# A nanobody against a bacterial SRPBCC family protein

The starting design is a nanobody that sits on a loop and neighbouring strands of a bacterial SRPBCC family protein.

Target: MISLRFESELAAAPDTVWRRVTSVEGIADEMAPLLRMTFPRGIRALPLDAFVPGQRLCRSWLLLLRVLPIDRSDLTLVELEPGRRFLERSPMLSMAFWQHERIVAPSARGTTVVDNLMFRPRLLPRALVRAGVALFFRHRHARLRRHFGKGAK

Starting nanobody: QVQLQESGGGLVQPGGSLRLSCAASGFPLSWQPIYWVRQAPEKGLEWVSTIVPSHIDIYYKDSVKGRFTVSRDNAKNTLYLQMNSLKPEDAAQYYCAKQIHISMPYPPRDWSRGQGTQVTVSS

A model of the two together, with the target as the first chain:
Amino acid sequence: MISLRFESELAAAPDTVWRRVTSVEGIADEMAPLLRMTFPRGIRALPLDAFVPGQRLCRSWLLLLRVLPIDRSDLTLVELEPGRRFLERSPMLSMAFWQHERIVAPSARGTTVVDNLMFRPRLLPRALVRAGVALFFRHRHARLRRHFGKGAK
Amino acid sequence: QVQLQESGGGLVQPGGSLRLSCAASGFPLSWQPIYWVRQAPEKGLEWVSTIVPSHIDIYYKDSVKGRFTVSRDNAKNTLYLQMNSLKPEDAAQYYCAKQIHISMPYPPRDWSRGQGTQVTVSS
Repeated sequence: MISLRFESELAAAPDTVWRRVTSVEGIADEMAPLLRMTFPRGIRALPLDAFVPGQRLCRSWLLLLRVLPIDRSDLTLVELEPGRRFLERSPMLSMAFWQHERIVAPSARGTTVVDNLMFRPRLLPRALVRAGVALFFRHRHARLRRHFGKGAK
Repeated sequence: QVQLQESGGGLVQPGGSLRLSCAASGFPLSWQPIYWVRQAPEKGLEWVSTIVPSHIDIYYKDSVKGRFTVSRDNAKNTLYLQMNSLKPEDAAQYYCAKQIHISMPYPPRDWSRGQGTQVTVSS
């Protein structure tokens, strides 16, 4: 089991950050241009208002450079604290286990976003997958800081 | 043809037990999340539990934790809901359910379910 943690401070209110990171546009911006997640037509935000633990929200493909499908996620939330936190535990083709916790917490300078990851690859070497996931989440956090600004000041 | 068929309901006294069954045909229960939901008279559908396909993870509504247990027999393609310490508020029509479309929005009213089985708890 591999575990990674990423943290960024953002110069925006927690509600603003939460709405962005749970919107289709915001998710797409975090991943661009490296990856794209597909979503059902007409959805602009994750459907969190009717939360059922363990419910599959949708089946999403992960597209490398927006065109090459490299993975599939049955996006599933198992815990939700609206406006503050979600815990995702999604079946994926590349992973025997995938868990992602995102926390959106107030801070003195705006908002702290924390990503806690736990995963186990099926077939690919663990070191390669760890490096790829780490690069991806470092990229996502860099995109968030670019969009909202760093919380220093 | 995809079908879900619930059975095992009945009349019990408070504190009693029942085991509900959900037999599936046309698809393996292990391929997708399956839900137990219930409906009391003049009320909407209430979520009771979820069993997910890739893990033996089972989620329960808080009010039934410790009293209800879900299990799945893949060889018989059958899901079970063991209900112990039944209370009058547990009386309802019980259904097992699955999502109709893998990529559609997910209110429980749009899910595929069987005819249901009635659980009655009388004092």

All structures and binding changes here are computed, not measured. Numbering runs sequentially along each chain rather than by an antibody scheme.

The nanobody gathers around target residues V52 to L57. Framework W47 and CDR2 meet the start of this stretch, while CDR1 and CDR3 surround target Q55 and R56. To one side, binder D57 and Y59 reach target R89.

## CDR1 and CDR3 around the target loop

What happens when Q99W puts a tryptophan into CDR3?

Prediction: The mutant is far less likely to bind than the starting design. Binder Q99 hydrogen-bonds to the backbone of target R56, whereas with W99 the model cannot place the nanobody reliably. A bulky ring probably cannot reproduce that polar contact.

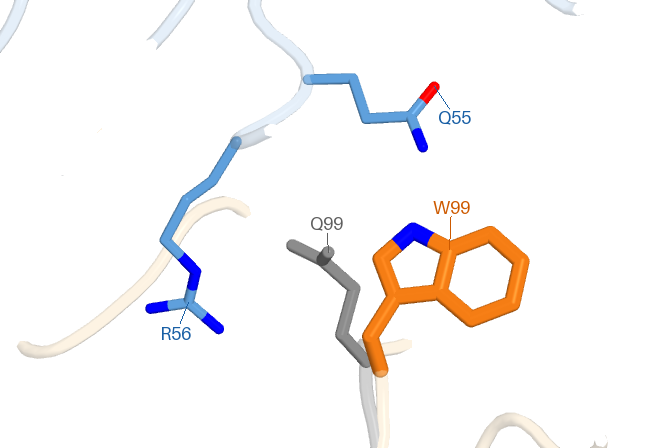
Q99W laid onto the earlier pose, with the old side chain gray, the new one orange and target Q55 and R56 blue. In every panel, a dashed line is a polar contact in that particular model; the text counts only contacts that most of the models share.

How does P33R, in CDR1, fare?

Prediction: It is expected to reduce affinity sharply. Binder P33 rests against target R56, and the mutant has no dependable pose. Arginine may bring like charges together while removing proline's restraint on the loop.

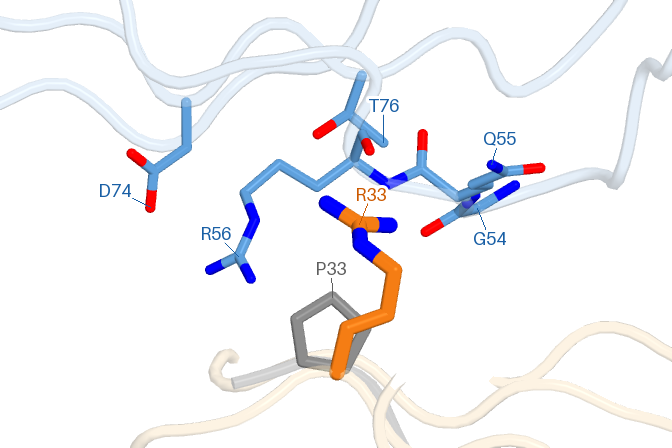
P33R laid onto the earlier pose, near target Q55, R56 and D74.

And Q32K, one position earlier?

Prediction: The effect is strongly negative. Binder Q32 only grazes target R56, yet with lysine the binding arrangement becomes uncertain. Charge repulsion is plausible, since so faint a contact explains little.

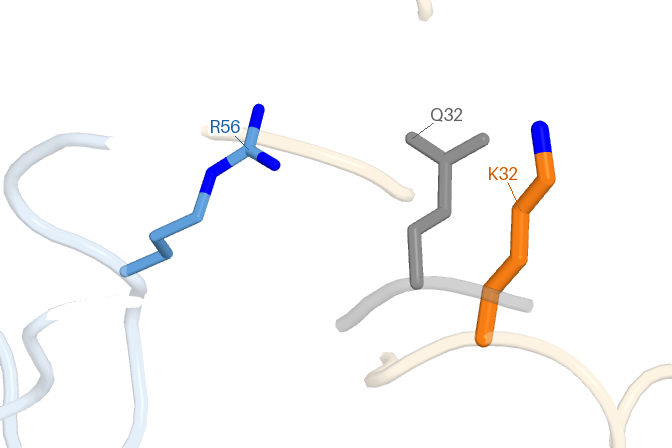
Q32K beside target R56.

What does P107L do in CDR3?

Prediction: It is helpful, and this mutant becomes the best design so far. Binder P107 has no lasting target contact, while L107 brushes target A50. Elsewhere, the salt bridge from binder D57 to target R89 disappears. Leucine may offer a small hydrophobic contact or let the loop settle differently. L107 is carried forward.

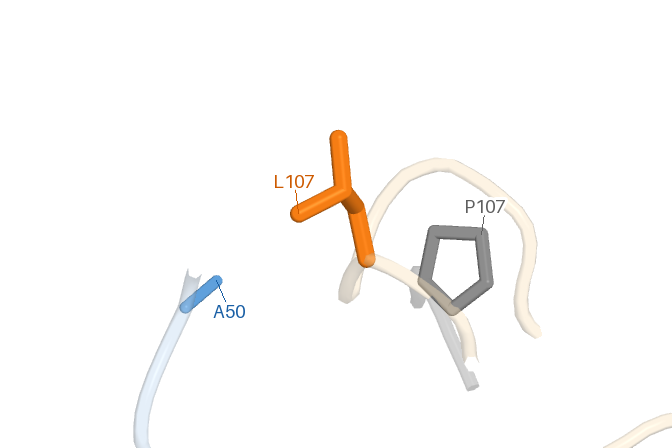
P107L beside target A50.

## CDR2 and CDR3 along the target strands

With L107 in place, what follows from D57S in CDR2?

Prediction: Binding becomes much less likely, by the model. Binder D57 now only skims target R89, but the serine mutant finds no convincing placement. A negative charge near that arginine may matter even without a salt bridge, though the contacts do not account for so large a loss.

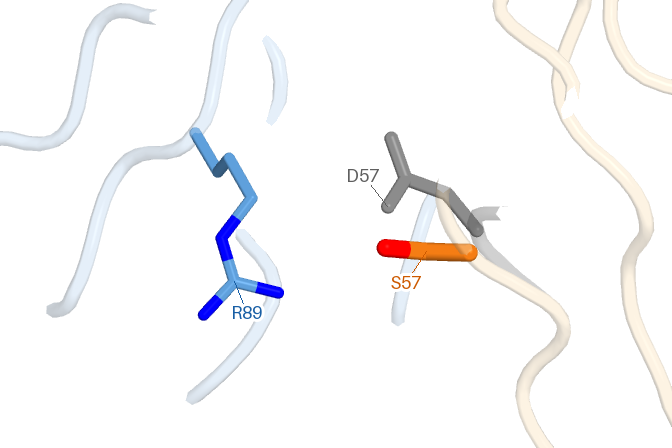
D57S laid onto the earlier pose, beside target R89.

What if S103L enlarges a CDR3 side chain?

Prediction: The substitution is very harmful. Binder S103 lies against target P40 and C58, while leucine keeps only P40. Binder I102 also loses its backbone hydrogen bond to target R56, although the binder's D57 salt bridge returns. The extra bulk may push CDR3 out of position.

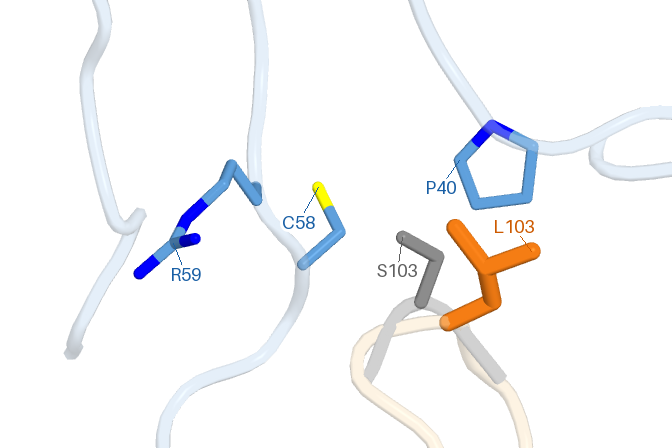
S103L among target P40, C58 and R59.

Does a charge next door, from I102K, matter?

Prediction: It is harmless but brings no gain, so isoleucine stays. Binder I102 leans on target R56 and R59. Lysine keeps the R59 contact and the backbone hydrogen bond to R56, which perhaps explains why a like charge near R59 is tolerated.

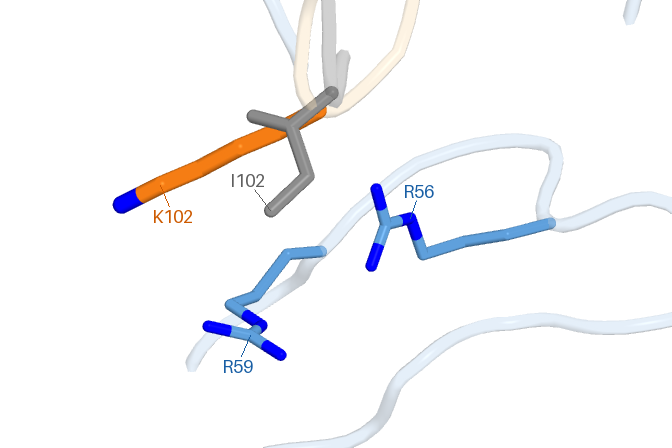
I102K beside target R56 and R59.

## Around target Q55 and R56

How does the design respond to Y35K in CDR1?

Prediction: Affinity is expected to fall steeply. Binder Y35 lies against target V52 and Q55, and with lysine the model settles on no clear pose. A flexible, charged chain is probably a poor replacement for a broad aromatic surface.

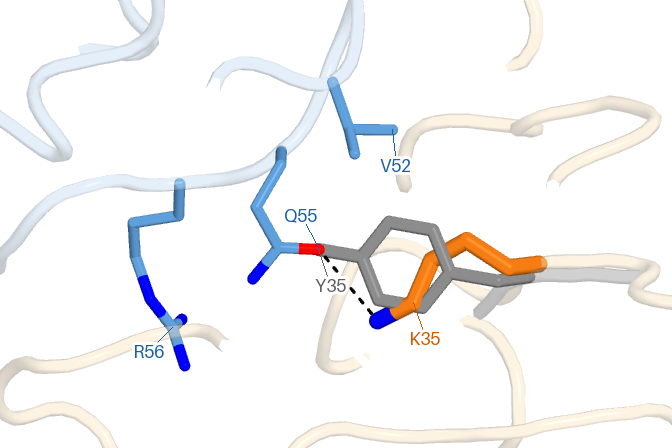
Y35K near target V52, Q55 and R56.

What about exchanging aromatic residues in CDR3, with W111Y?

Prediction: The mutant ranks far below the best design so far. Binder W111 covers target V52 and Q55, and tyrosine trades that packing for a hydrogen bond to Q55. Backbone hydrogen bonds from binder I102 to target R56 and from binder Y106 to target Q55 vanish. The binder's D57 salt bridge returns, but apparently cannot compensate.

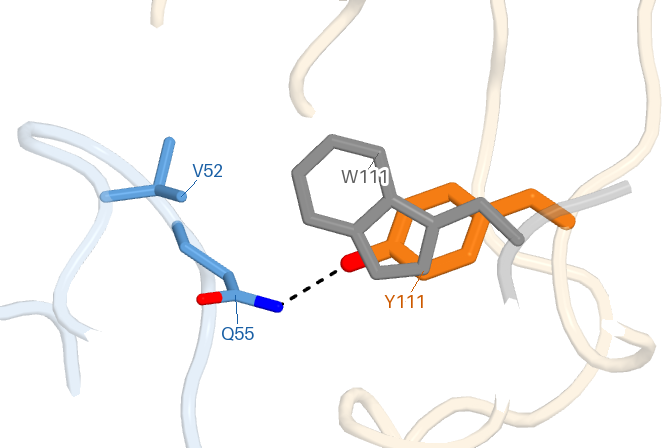
W111Y beside target V52 and Q55.

Back at binder position 99, what does the smaller side chain of Q99V do?

Prediction: Its effect is strongly negative. Valine's side chain cannot make glutamine's hydrogen bond to the target R56 backbone, and no trustworthy pose emerges. Since large and small replacements both fare badly, glutamine's reach and polarity seem to matter together.

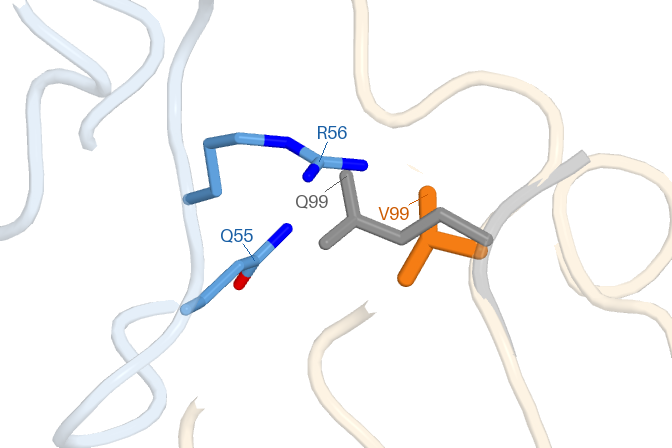
Q99V laid onto the earlier pose, near target Q55 and R56.

What changes when I102Y adds a ring to CDR3?

Prediction: Expected affinity is about the same, and the substitution is not kept. Like isoleucine, tyrosine contacts target R56 and R59 and makes the backbone hydrogen bond to R56. The ring appears to add nothing useful.

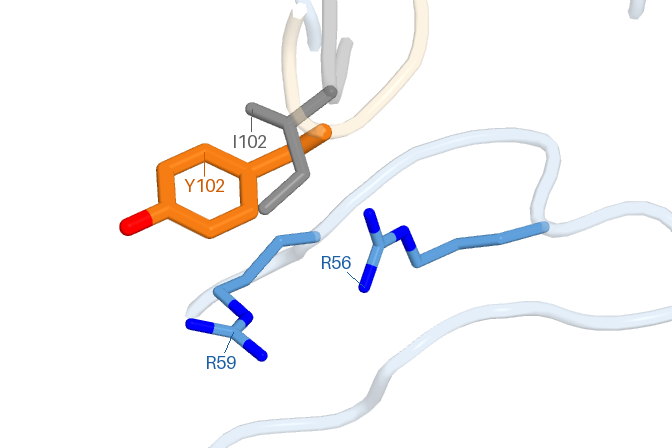
I102Y beside target R56 and R59.

How does W111F, a ring without tyrosine's hydroxyl, compare with the best design so far?

Prediction: It is much less likely to bind. Tryptophan's packing against target V52 and Q55 gives way to an uncertain pose. Both smaller rings do poorly, suggesting that this site needs tryptophan's size and shape.

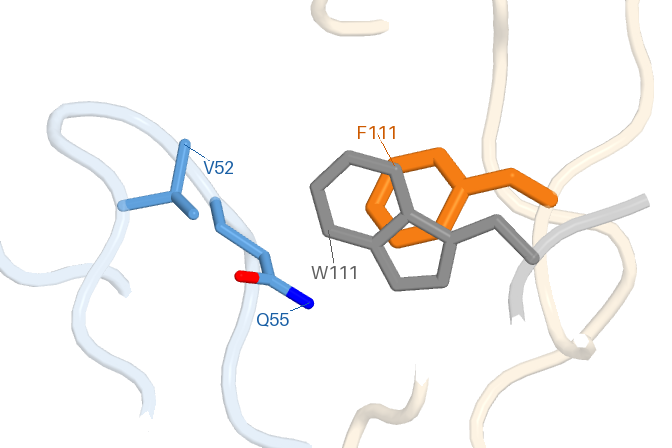
W111F beside target V52 and Q55.

And if I102S makes that CDR3 side chain small and polar?

Prediction: The effect is roughly neutral, so I102 remains. Serine gives up the packing against target R56 and R59 but retains the backbone hydrogen bond, while binder V52 gains contact with target P91. Every residue tried at position 102 keeps this bond, which probably matters more than the side chain.

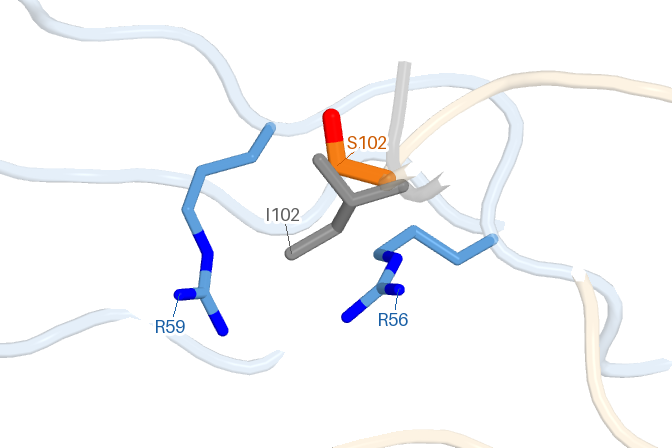
I102S beside target R56 and R59.

## The edges of the interface

What does Q32K do now that the binder carries L107?

Prediction: It is harmful here too, though the drop is less severe. The light touch of binder Q32 on target R56 is lost, and lysine finds no stable partner. This again fits an unfavourable positive charge near the arginine.

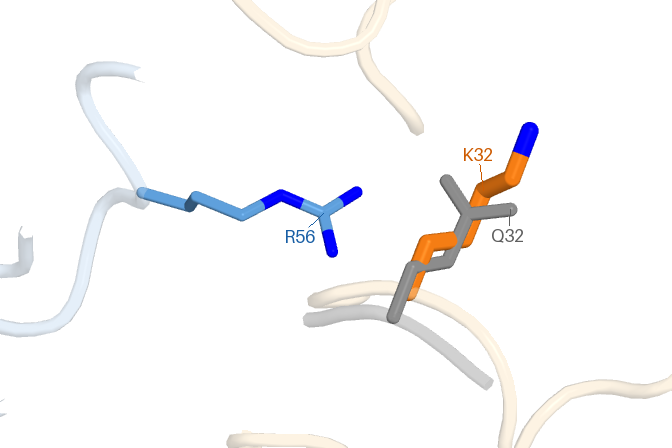
Q32K in the L107 design, beside target R56.

What comes of replacing another CDR3 proline, with P105A?

Prediction: It is expected to reduce affinity. Binder P105 makes no persistent target contact. Alanine just reaches target Q55 and the binder's D57 salt bridge returns, but binder I102 loses its backbone bond to target R56. This proline may help by shaping the loop.

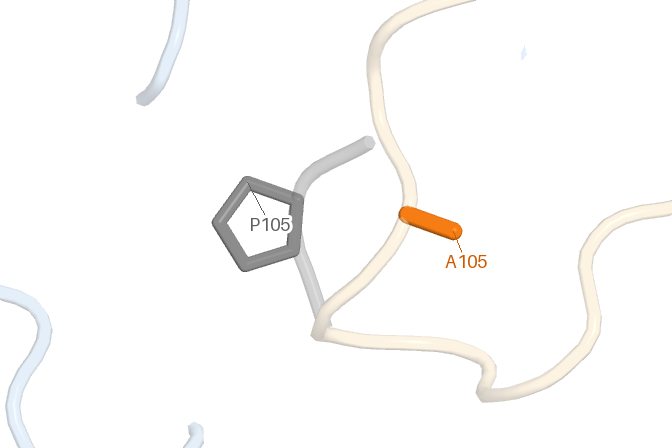
P105A with the earlier binder laid onto the new pose and no target residue close enough to draw.

And what of a proline in the binder's CDR2, with P53Q?

Prediction: It is expected to enhance affinity, and the substitution is kept. Binder P53 has no regular partner, whereas Q53 hydrogen-bonds to target D74. Binder V52 also meets target P91, and binder S103 now nestles against target L57 and bonds to its backbone. Glutamine's amide suits an acidic partner and may help seat the neighbouring loops.

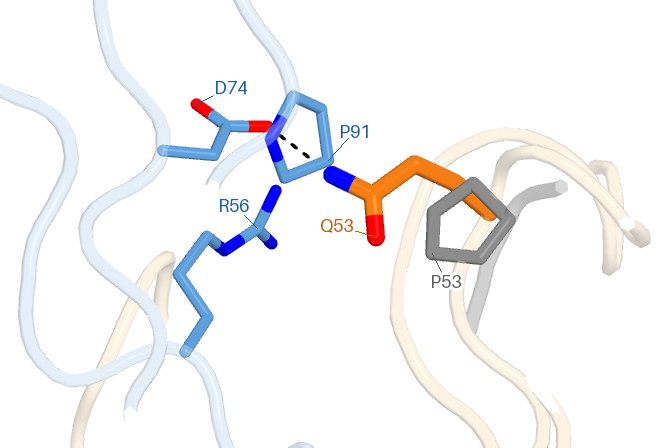
P53Q among target R56, D74 and P91.

## The whole interface

The best design overall combines P107L and P53Q. By the model, it is far more likely to bind than the start, with moderate confidence in its interface.

Final nanobody: QVQLQESGGGLVQPGGSLRLSCAASGFPLSWQPIYWVRQAPEKGLEWVSTIVQSHIDIYYKDSVKGRFTVSRDNAKNTLYLQMNSLKPEDAAQYYCAKQIHISMPYLPRDWSRGQGTQVTVSS

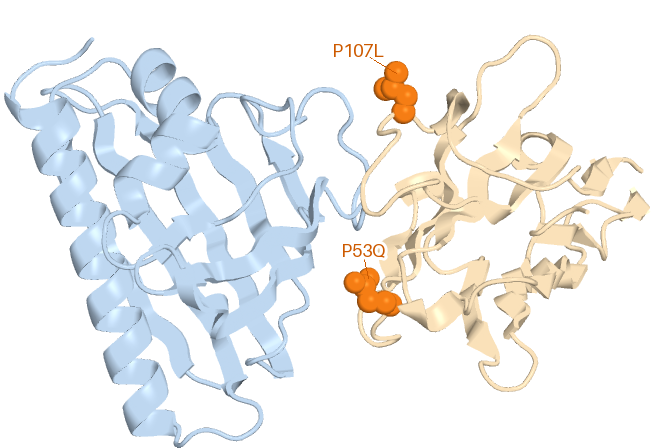
The final complex, with the target pale blue, the binder pale orange and the P107L and P53Q side chains as orange spheres.

What does this target want from a binder? The predictions favor broad aromatic surfaces against target V52, supplied by binder Y35 and W111. They favor glutamine at binder positions 99 and 53, reaching the target's R56 backbone and D74 respectively. Around these, they prefer a binder with a small S103, leucine at 107, aspartate at 57 and prolines at 33 and 105. Binder position 102 accepts varied side chains, all of which preserve its backbone hydrogen bond.

They argue against positive charges at binder positions 32, 33 and 35, hydrophobic replacements at 99, bulk at 103 and smaller rings at 111. They also disfavor giving up CDR3's backbone hydrogen bonds, even when a salt bridge to target R89 comes in exchange.